Our target today is a type III secretion system chaperone from Chlamydiota, possibly just one domain of it. Chaperones of this family look after secretion proteins inside the bacterium before export. Every structure, contact and outcome I describe is computed by a structure prediction model; nobody has measured any of it in an assay.

The target chain reads: MLKRFFEQLSKEMGLAKPLVSNEEGSYSLFLESDLEISLRENAESGITLFTVVAPLPAGKNEEYMLMLMTANLLGRETGGCALGLDKAGKNVTLTTFLSEELNYKQFHEALESFANYTDSWREETTEFIQGATA

The binder is an 80-residue minibinder, and its starting sequence reads: MSSSSSSRAEERRRRREEFAKRQTRLISSLRNGEFEDPEEIGEEAGEIFESYEELADDVDEDEQLNSQFRLFLAALMLFQ

The predicted pose of the binder on its target:
């Protein structure tokens, strides 16, 4: 299923975008903003999108964490995606779950939104760091 | 208990929303000093953990859920 979406996505992007198959049902999409999106077919159902937003800011990151959690609650700032931390607790991540029942159009819209929110949160992180040092 | 005929997918989505709400509410309360009793913090954290376990039982390796919970745990440790 992800393979079929991957093939169609490659065609629509004009083949200039690097799409990398990693292993069984796992793909990496590399976008122009130094953005790598991991796409993985889940063992039970659906597809997980995952990316690293930024390293967790040093110092007064308590307010930053609350900002991320508030965005998760409201949903509108993340488009229904989840902001979180990686296993080591070092990086801020964005993750979402996509149903197997999505068609390609819905998949493409979800992927675009995911990329846009990742870029937005990268900008928010930079602004937070700059505000904290200013 | 059992759902009232809601689809399993819709019930899981509702529980995820409540999960996020409880986490943010607890952290916000800690930031604002709204808890006077450490036992209240522990009770709410315990309920949040139970919600996590229920949601995690439905989908193995739910990274969306797991990464969100890691953020909560890190925040909980910092604000205590």
């Amino acid at each position: 299923m992800l393979k079929r979406f991957f093939e169609q996505l490659s065609k629509e992007m004009g083949l200039a975008k690097p799409l990398v198959s990693n292993e069984e049902g796992s793909y990496s999409l590399f976008l122009e903003s130094d953005l790598e999106i991991s796409l993985r077919e889940n063992a039970e159902s659906g597809i997980t999108l995952f990316t690293v937003v930024a390293p967790l800011p040093a110092g007064k990151n308590e307010e930053y964490m609350l900002m991320l959690m508030t965005a998760n609650l409201l949903g509108r700032e993340t488009g229904g995606c989840a902001l979180g931390l990686d296993k080591a607790g070092k990086n801020v991540t964005l993750t979402t779950f996509l149903s197997e029942e999505l068609n390609y159009k819905q998949f493409h819209e979800a992927l675009e939104s995911f990329a846009n929110y990742t870029d937005s949160w990268r900008e928010e992180t930079t602004e937070f760091i700059q505000g904290a040092t200013a | 208990m059992s759902s009232s005929s809601s689809s399993r997918a819709e019930e899981r989505r509702r529980r995820r929303e409540e999960f996020a709400k409880r986490q943010t509410r607890l952290i916000s309360s800690l930031r604002n000093g709204e808890f006077e009793d450490p036992e209240e913090i522990g009770e709410e954290a315990g309920e949040i953990f139970e919600s996590y376990e229920e949601l995690a039982d439905d989908v193995d390796e739910d990274e969306q859920l797991n990464s969100q919970f890691r953020l909560f745990l890190a925040a909980l440790m910092l604000f205590q």

Two of the binder's helices do most of the touching. In helix 1, Thr24 and Ile27 rest on the target's Met69, Lys21 on its Leu73, and Arg31 forms a salt bridge with its Glu63. Helix 3 covers more ground. Binder Leu71, Phe72, Ala75 and Leu78 lie along the target's helical residues Glu62, Met65, Leu68 and Met69, while Gln64, Ser67 and Arg70 reach strand and loop residues from Gly80 to Lys87, plus Thr95. Each step puts a few edits on the parent sequence, meaning the best design so far, so pause at each one and guess.

The first step is D57A/Q68E/R70Y. If the binder takes on these edits, its engagement with the target will likely be about the same, so the parent sequence stays. Residue 57, in helix 2, has no steady contact before or after. On helix 3, Gln68 only grazes Asn72, Leu83 and Gly84, whereas Glu68 settles on Ala82. Arg70 hydrogen-bonds to the backbone of Leu85 and Asp86; Tyr70 loses those bonds but still covers Leu85, Asp86 and Lys87. My inference is that the tyrosine ring's packing roughly makes up for the lost bonds here.

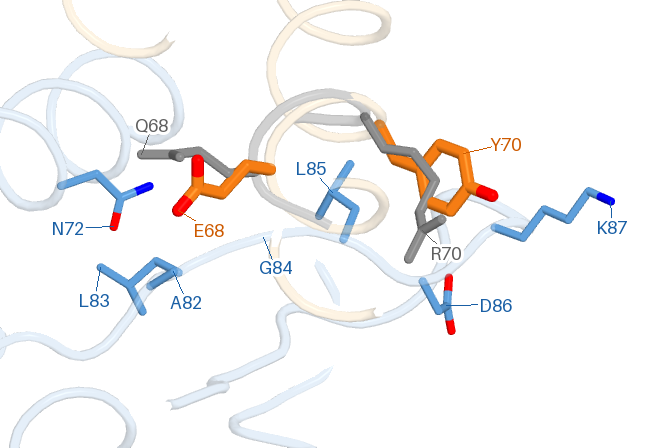
R70Y and Q68E beside target residues Asn72, Ala82, Leu83, Gly84, Leu85, Asp86 and Lys87, with the old side chains gray, the new ones orange and the target's residues blue. Each close-up shows one of several predicted models, with close polar atoms joined by dashes; a bond that most other predictions lack is treated as absent in the text.

Next comes Q68R/A74F/A75S, all on helix 3. Verdict: a far weaker binder, by prediction, and the parent sequence stands. Before the edits, Gln68 and Ala74 touch the target only lightly, and Ala75 sits against Met65. Afterward the model can't place the binder with any confidence, so there are no new contacts to read. Perhaps the bulk of phenylalanine at 74 is hard to fit so close to Met65 and Leu85, but the three edits come as a set and none can be singled out.

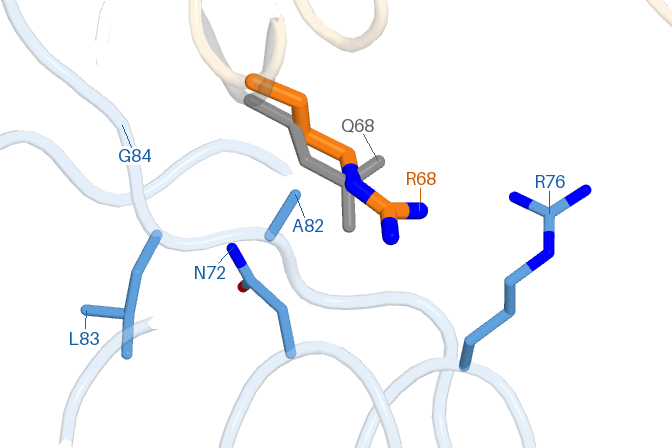
Q68R near target residues Asn72, Arg76, Ala82, Leu83 and Gly84.

The next step is I27F/D60A/R70Y. This variant is predicted to be a weaker binder than the parent sequence, which we keep. Phe27, on helix 1, still packs against Met69, just as Ile27 does, and loop residue 60 has no steady contact either way. Tyr70 again covers Leu85, Asp86 and Lys87 without arginine's backbone hydrogen bonds. Elsewhere, binder Glu63 leaves Phe50 and forms a salt bridge with the target's Arg40, but binder Phe72 comes off Met69. One plausible reading is that the larger ring at 27 crowds Phe72 away from the methionine they share.

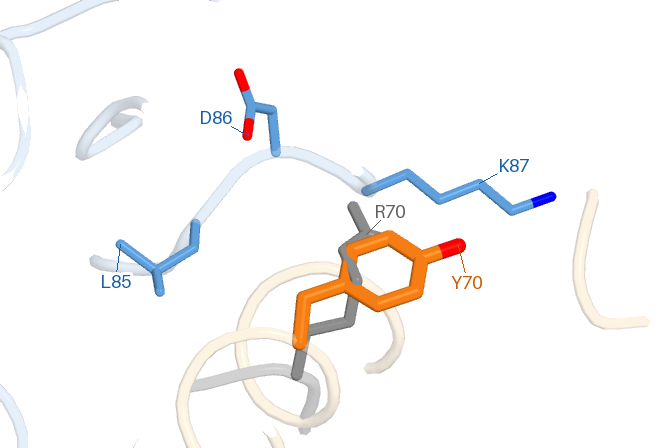
R70Y beside target residues Leu85, Asp86 and Lys87.

Now I27Q/V59N/Q64I. This variant is predicted to have a far weaker grip on the target, and the parent sequence carries on unchanged. Ile27 is nonpolar and rests on Met69; Val59, in a loop, brushes Glu44; Gln64 hydrogen-bonds to the backbone of Gly80 and lies on Ala82 and Thr95. With the edits in, no trustworthy placement comes back. I'd infer that the polar amide of Gln27 is a poor partner for Met69, but this step can't tell us what any one of the three edits does by itself.

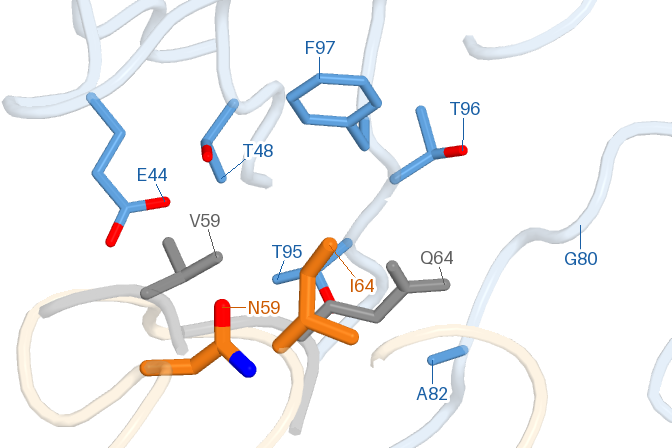
Q64I and V59N near target residues Glu44, Thr48, Gly80, Ala82, Thr95, Thr96 and Phe97.

The next step is I27M/R70Y/F72V. So, this variant versus the parent sequence: it is predicted to bind much more weakly, and it's set aside. Ile27 and Phe72 both rest on Met69, from helix 1 and helix 3, and Arg70 holds the backbone of Leu85 and Asp86. The model finds no reliable pose for the variant. R70Y is tolerated in the first step, so suspicion shifts toward the other two edits. Valine is much smaller than phenylalanine and probably covers less of Met69, but I27M comes along with it.

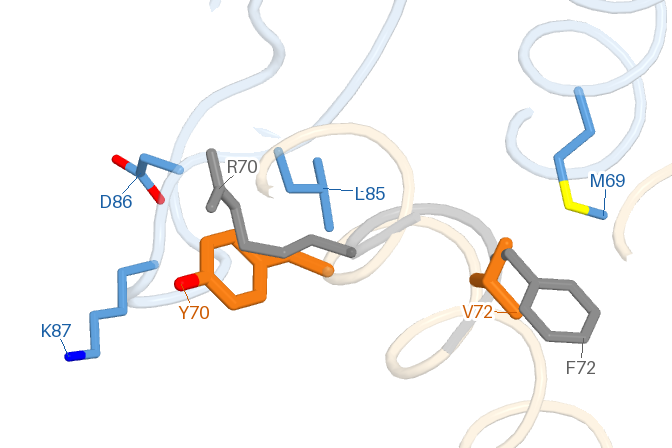
R70Y and F72V beside target residues Met69, Leu85, Asp86 and Lys87.

Next, R31H/D58F/E63S. These edits leave the binder's predicted hold on the target far looser, so the parent sequence remains. Arg31, on helix 1, makes a salt bridge with the target's Glu63 and lies on Leu66. Asp58, in helix 2, skims Glu44, and the binder's own Glu63 packs against Phe50. None of the replacements gets a dependable position. Histidine is mostly uncharged near neutral pH, so it likely answers the target's Glu63 less well than arginine, though the set doesn't isolate that edit.

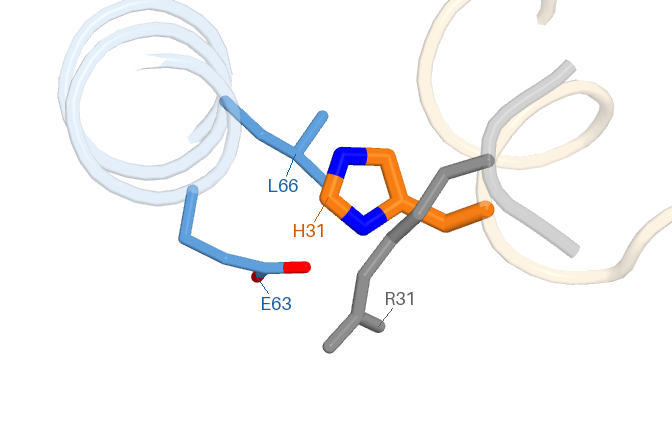
R31H near target residues Glu63 and Leu66, with the variant laid onto the earlier design's pose.

The following step is T24Y/S67F/L71I. If the binder takes on these edits, its engagement with the target will likely be impaired, and they aren't kept. Tyr24 covers Leu66, Met69 and Leu73 but gives up threonine's hydrogen bond to the backbone of Met69. Phe67 moves from Gly84 to Phe50 while keeping the backbone bond to Leu85. Ile71 no longer touches Met65 or Leu85. Arg70, which isn't edited, loses its hydrogen bonds to the backbone of Leu85 and Asp86. Perhaps the bulky ring at 67 disturbs its neighbor; the new aromatic contacts don't make up the difference.

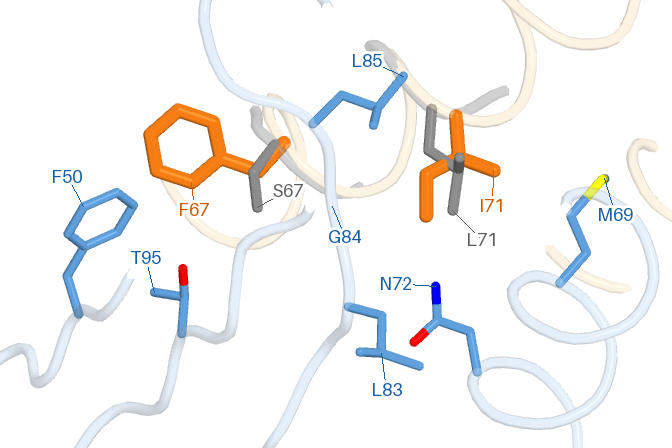
L71I and S67F near target residues Phe50, Met69, Asn72, Leu83, Gly84, Leu85 and Thr95.

Now E63D/Q64N/Q68N, three shortened side chains on helix 3. Verdict: a far weaker binder, as predicted, with the parent sequence unchanged. Glu63 had packed on Phe50, Gln64 had reached the backbone of Gly80 as well as Ala82 and Thr95, and Gln68 had made only light contact. The model offers no pose worth trusting afterward. Each edit keeps the chemical character and removes some length, so reduced reach is a fair guess, shared among all three.

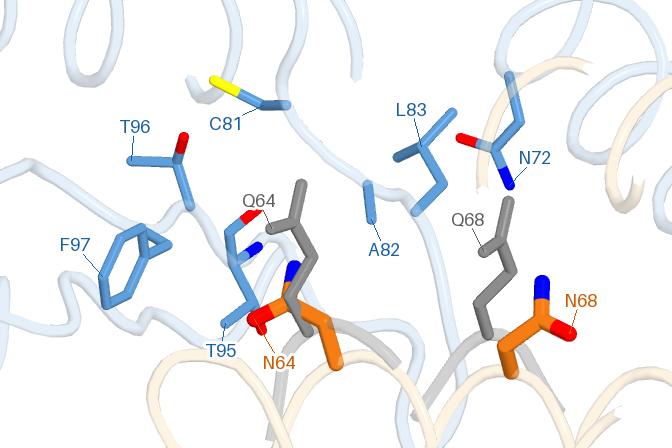
Q64N and Q68N near target residues Asn72, Cys81, Ala82, Leu83, Thr95, Thr96 and Phe97, with the variant laid onto the earlier design's pose.

Next is A20L/R22K/Q68E. This variant is predicted to be a stronger binder than the parent sequence, so all three edits are carried forward. Ala20, on helix 1, has no steady contact, while Leu20 lies on Asn72 and Leu73. Residue 22 touches nothing steadily in either form, and Glu68 again sits on Ala82. There is a price: Thr24 and Gln64 lose their hydrogen bonds to the backbone of Met69 and Gly80. Since Q68E is also in the first step, which comes out level, the added nonpolar surface of Leu20 is the likelier help, though this isn't proof.

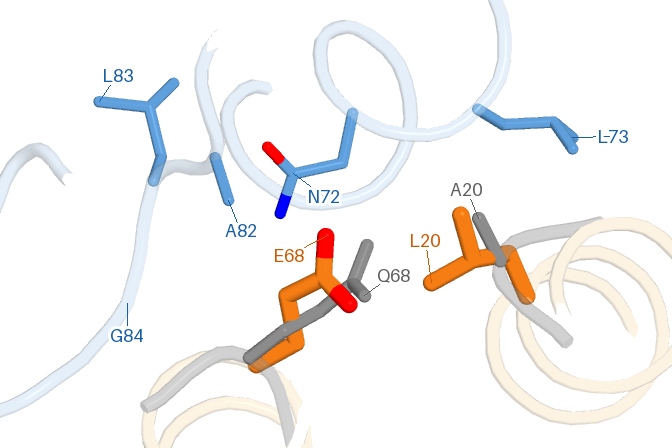
Q68E and A20L beside target residues Asn72, Leu73, Ala82, Leu83 and Gly84.

On that new parent sequence we try A9R/T24V/Q64I. The variant is predicted to bind far more strongly, and it becomes the parent in turn. Residue 9 makes no steady contact before or after. Thr24, its hydrogen bond already gone, only skims the target's helix; Val24 settles on Met69 and Leu73. Ile64 keeps Ala82 and Thr95 and adds Thr96. I'd infer that nonpolar side chains suit these two spots once the polar ones have lost their hydrogen bonds. Q64I also appears in an earlier losing set, so its company matters, and here it can't be separated from T24V.

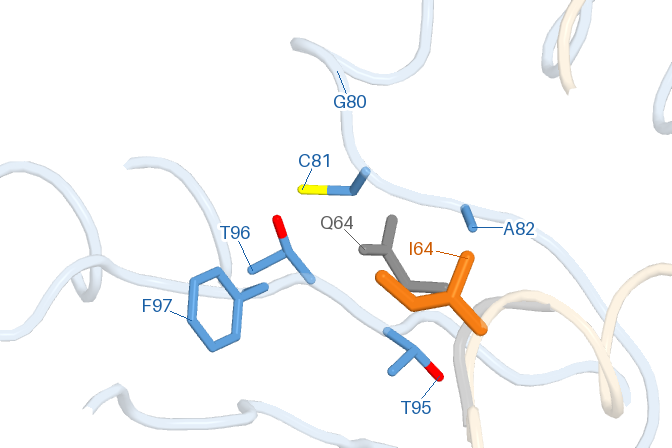
Q64I beside target residues Gly80, Cys81, Ala82, Thr95, Thr96 and Phe97.

Next, E10R/K21Q/R70Y. So, the variant versus the parent sequence: it is predicted to bind more weakly, and the parent stays. Residue 10 has no steady contact in either form. Gln21 rests on Leu73 much as Lys21 does. The clear change is at 70, where tyrosine still covers Leu85, Asp86 and Lys87 but arginine's hydrogen bonds to the backbone of Leu85 and Asp86 disappear. That loss probably contributes, with the other two edits not excluded.

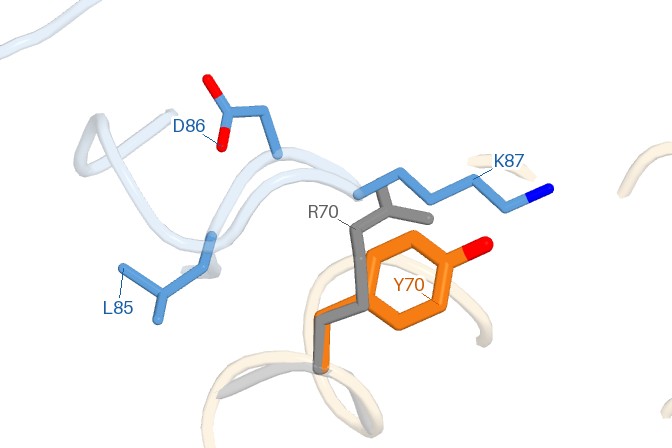
R70Y beside target residues Leu85, Asp86 and Lys87.

Now E17F/R70Y/A75V. These edits leave the predicted hold much looser, and none is kept. On paper, there are gains: Phe17 lies on Leu73, Val75 adds Met69 to Met65, and Arg9 finds Ser45 and Phe97. Against that, Tyr70 drops the backbone hydrogen bonds, Ser28 comes off Leu66, Arg31 leaves the target's Glu63, and Phe79 leaves Glu62. Those losses point in the right direction, but the contacts don't really explain so large a drop.

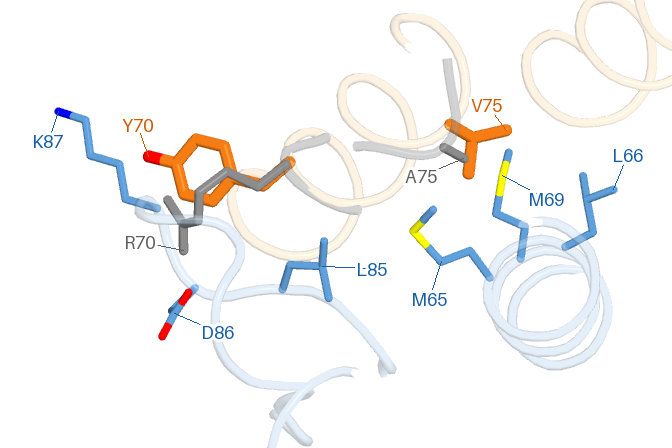
R70Y and A75V near target residues Met65, Leu66, Met69, Leu85, Asp86 and Lys87.

The next step is R13E/A75V/L78A. If the binder takes on these edits, its engagement with the target will likely be badly impaired, so the parent sequence holds. Residue 13 touches nothing steadily. Val75 again reaches both Met65 and Met69. Leu78 packs on Asn61 and Glu62, and its backbone hydrogen-bonds to Lys60; Ala78 only brushes Glu62 and Met65. The smaller alanine plausibly covers less of the target, but whether that accounts for the drop is open.

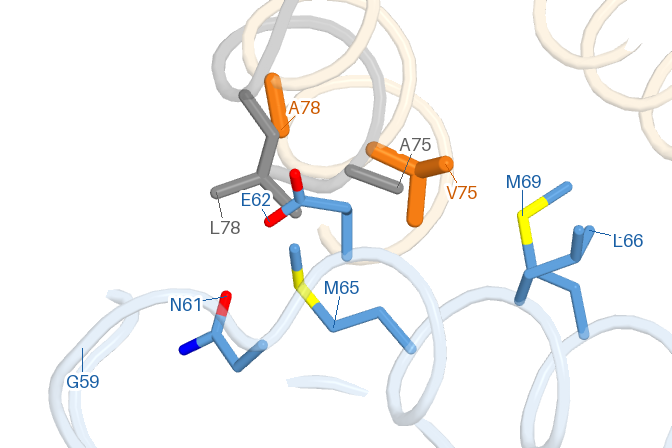
L78A and A75V near target residues Gly59, Asn61, Glu62, Met65, Leu66 and Met69.

Next, S51E/R70Y/L78A. Verdict: an equivalent binder, by prediction, so the parent sequence stays. Residue 51, in helix 2, has no steady contact. Tyr70 loses the usual hydrogen bonds, and Ala78 keeps only Glu62. Meanwhile, Arg12 gains a salt bridge with Glu44, which may offset some of the loss. This is a useful comparison: R70Y and L78A can be tolerated together, so A75V, common to the two preceding steps, looks more suspect, along with E17F and R13E.

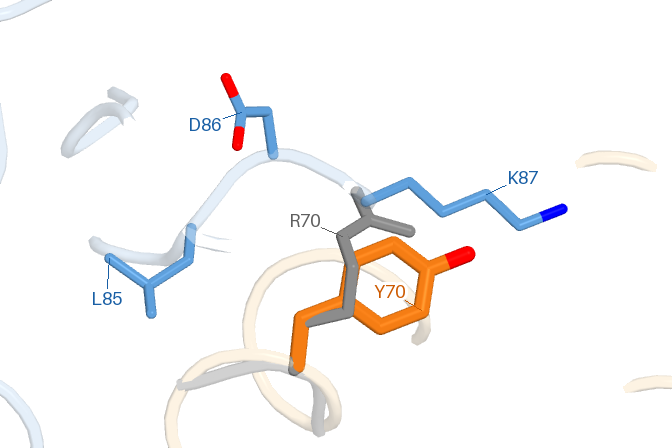
R70Y beside target residues Leu85, Asp86 and Lys87.

Now L20E/E68Q/F79I. This variant is predicted to be a weaker binder than the parent sequence, which continues. Glu20 keeps Leu73, loses Asn72 and gains a salt bridge with Arg76. Gln68 touches Asn72 as well as Ala82, and Ile79 stays on Glu62, as Phe79 does. A charged side chain is probably a poorer match for Leu73 than leucine is, and the new salt bridge doesn't visibly pay for the set.

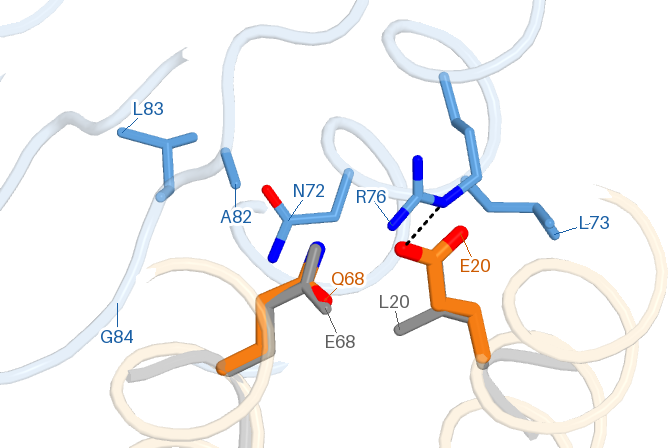
E68Q and L20E near target residues Asn72, Leu73, Arg76, Ala82, Leu83 and Gly84.

The next step is L20I/Q23G/R31T, all on helix 1. The prediction is a weaker hold on the target, so the parent is kept. Ile20 holds the same two partners, Asn72 and Leu73, and residue 23 merely skims Met69 in both forms. The visible change is at 31: arginine packs on the target's Glu63, while threonine only brushes Glu62 and Leu66. Losing a positive charge beside those acidic residues is a reasonable explanation, but not an isolated one.

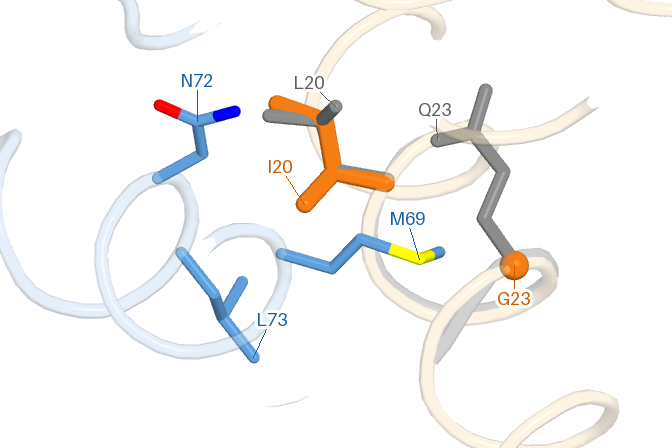
L20I and Q23G beside target residues Met69, Asn72 and Leu73.

Next, I64V/E68D/A75I. So, the variant versus the parent sequence: it is predicted to bind more weakly, and the parent stays. Val64 keeps Thr95 and Thr96 but loses Ala82. Asp68 swaps Ala82 for a hydrogen bond to Asn72. Ile75 reaches Met69 as well as Met65, yet Phe72 comes off Met69 and Ser28 off Leu66. Arg31 does gain a salt bridge with Glu62. The shorter side chains at 64 and 68 probably explain the lost contact with Ala82.

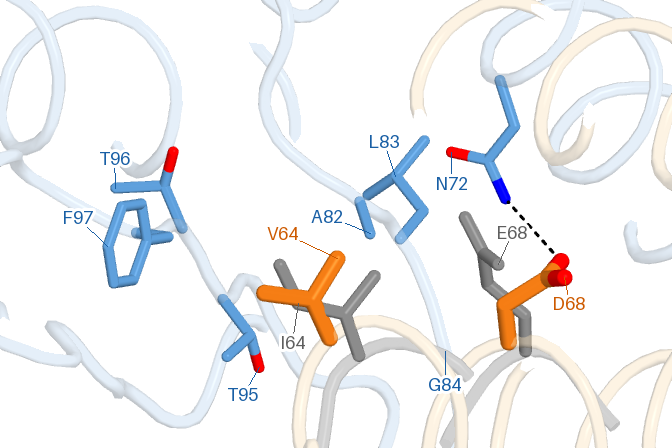
I64V and E68D near target residues Asn72, Ala82, Leu83, Gly84, Thr95, Thr96 and Phe97.

Then E63Y/I64Y/S67W, three aromatic residues on helix 3. They leave the predicted hold far looser, and the parent sequence is kept. Tyr63 gives up glutamate's salt bridge with Arg40 and only grazes it. Tyr64 keeps Thr95 but loses Ala82 and Thr96. Trp67 spreads over Phe50, Leu85, Asp86 and Thr93 and keeps the backbone bond to Leu85, while Arg70 loses its hydrogen bond to the backbone of Asp86. The missing charge pairing at 63 likely hurts, and tryptophan's many contacts don't rescue the set.

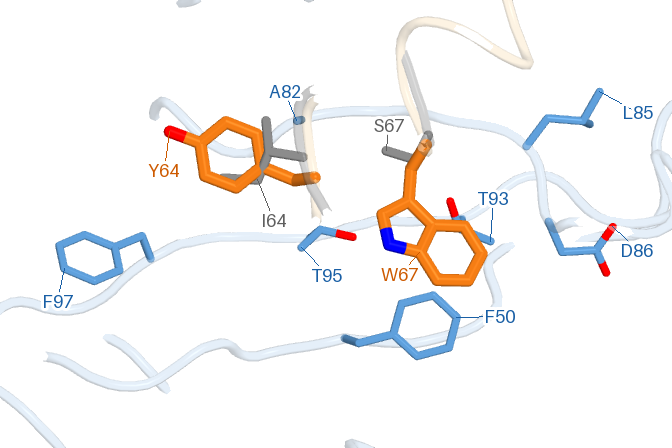
S67W and I64Y near target residues Phe50, Ala82, Leu85, Asp86, Thr93, Thr95 and Phe97.

That was the last step. The overall best is the parent we have been keeping since A9R/T24V/Q64I joined A20L/R22K/Q68E, and it is predicted to bind far better than the start. Its sequence reads: MSSSSSSRREERRRRREEFLKKQVRLISSLRNGEFEDPEEIGEEAGEIFESYEELADDVDEDEILNSEFRLFLAALMLFQ

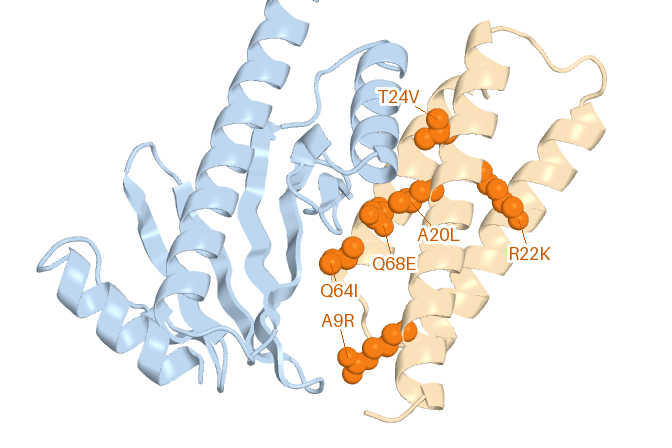
The whole final complex, with the target pale blue, the binder pale orange and the side chains that differ from the start shown as orange spheres.

So what does this target want from a binder? On helix 1, the predictions favor nonpolar side chains facing Met69 and Leu73: leucine at 20, valine at 24 and isoleucine at 27. Glutamate or isoleucine at 20, tyrosine at 24, and phenylalanine, methionine or glutamine at 27 all sit in losing sets. At 31, they favor arginine beside the target's acidic Glu62 and Glu63; histidine and threonine both come with losses.

On helix 3, glutamate at 63 suits Arg40. Isoleucine at 64 suits Ala82, Thr95 and Thr96, but only in the right company. Glutamate at 68 is in the best design, though no step shows by itself that it beats glutamine. Small serine at 67 and alanine at 75 look best left alone: bulkier residues at either spot gain contacts yet come with losses, as does serine at 75. Arginine at 70 is the safer choice for the backbone of Leu85 and Asp86, since tyrosine there is level at best. Keep Leu71 and Phe72 on the methionines. Leu78 may be more forgiving, since alanine there sits in one level set and one losing one.

What the predictions advise against is polar groups facing the methionines, extra bulk at 67 and 75, and counting contacts as if more were always better. Most edits arrive in company, so treat these as leanings to test one residue at a time.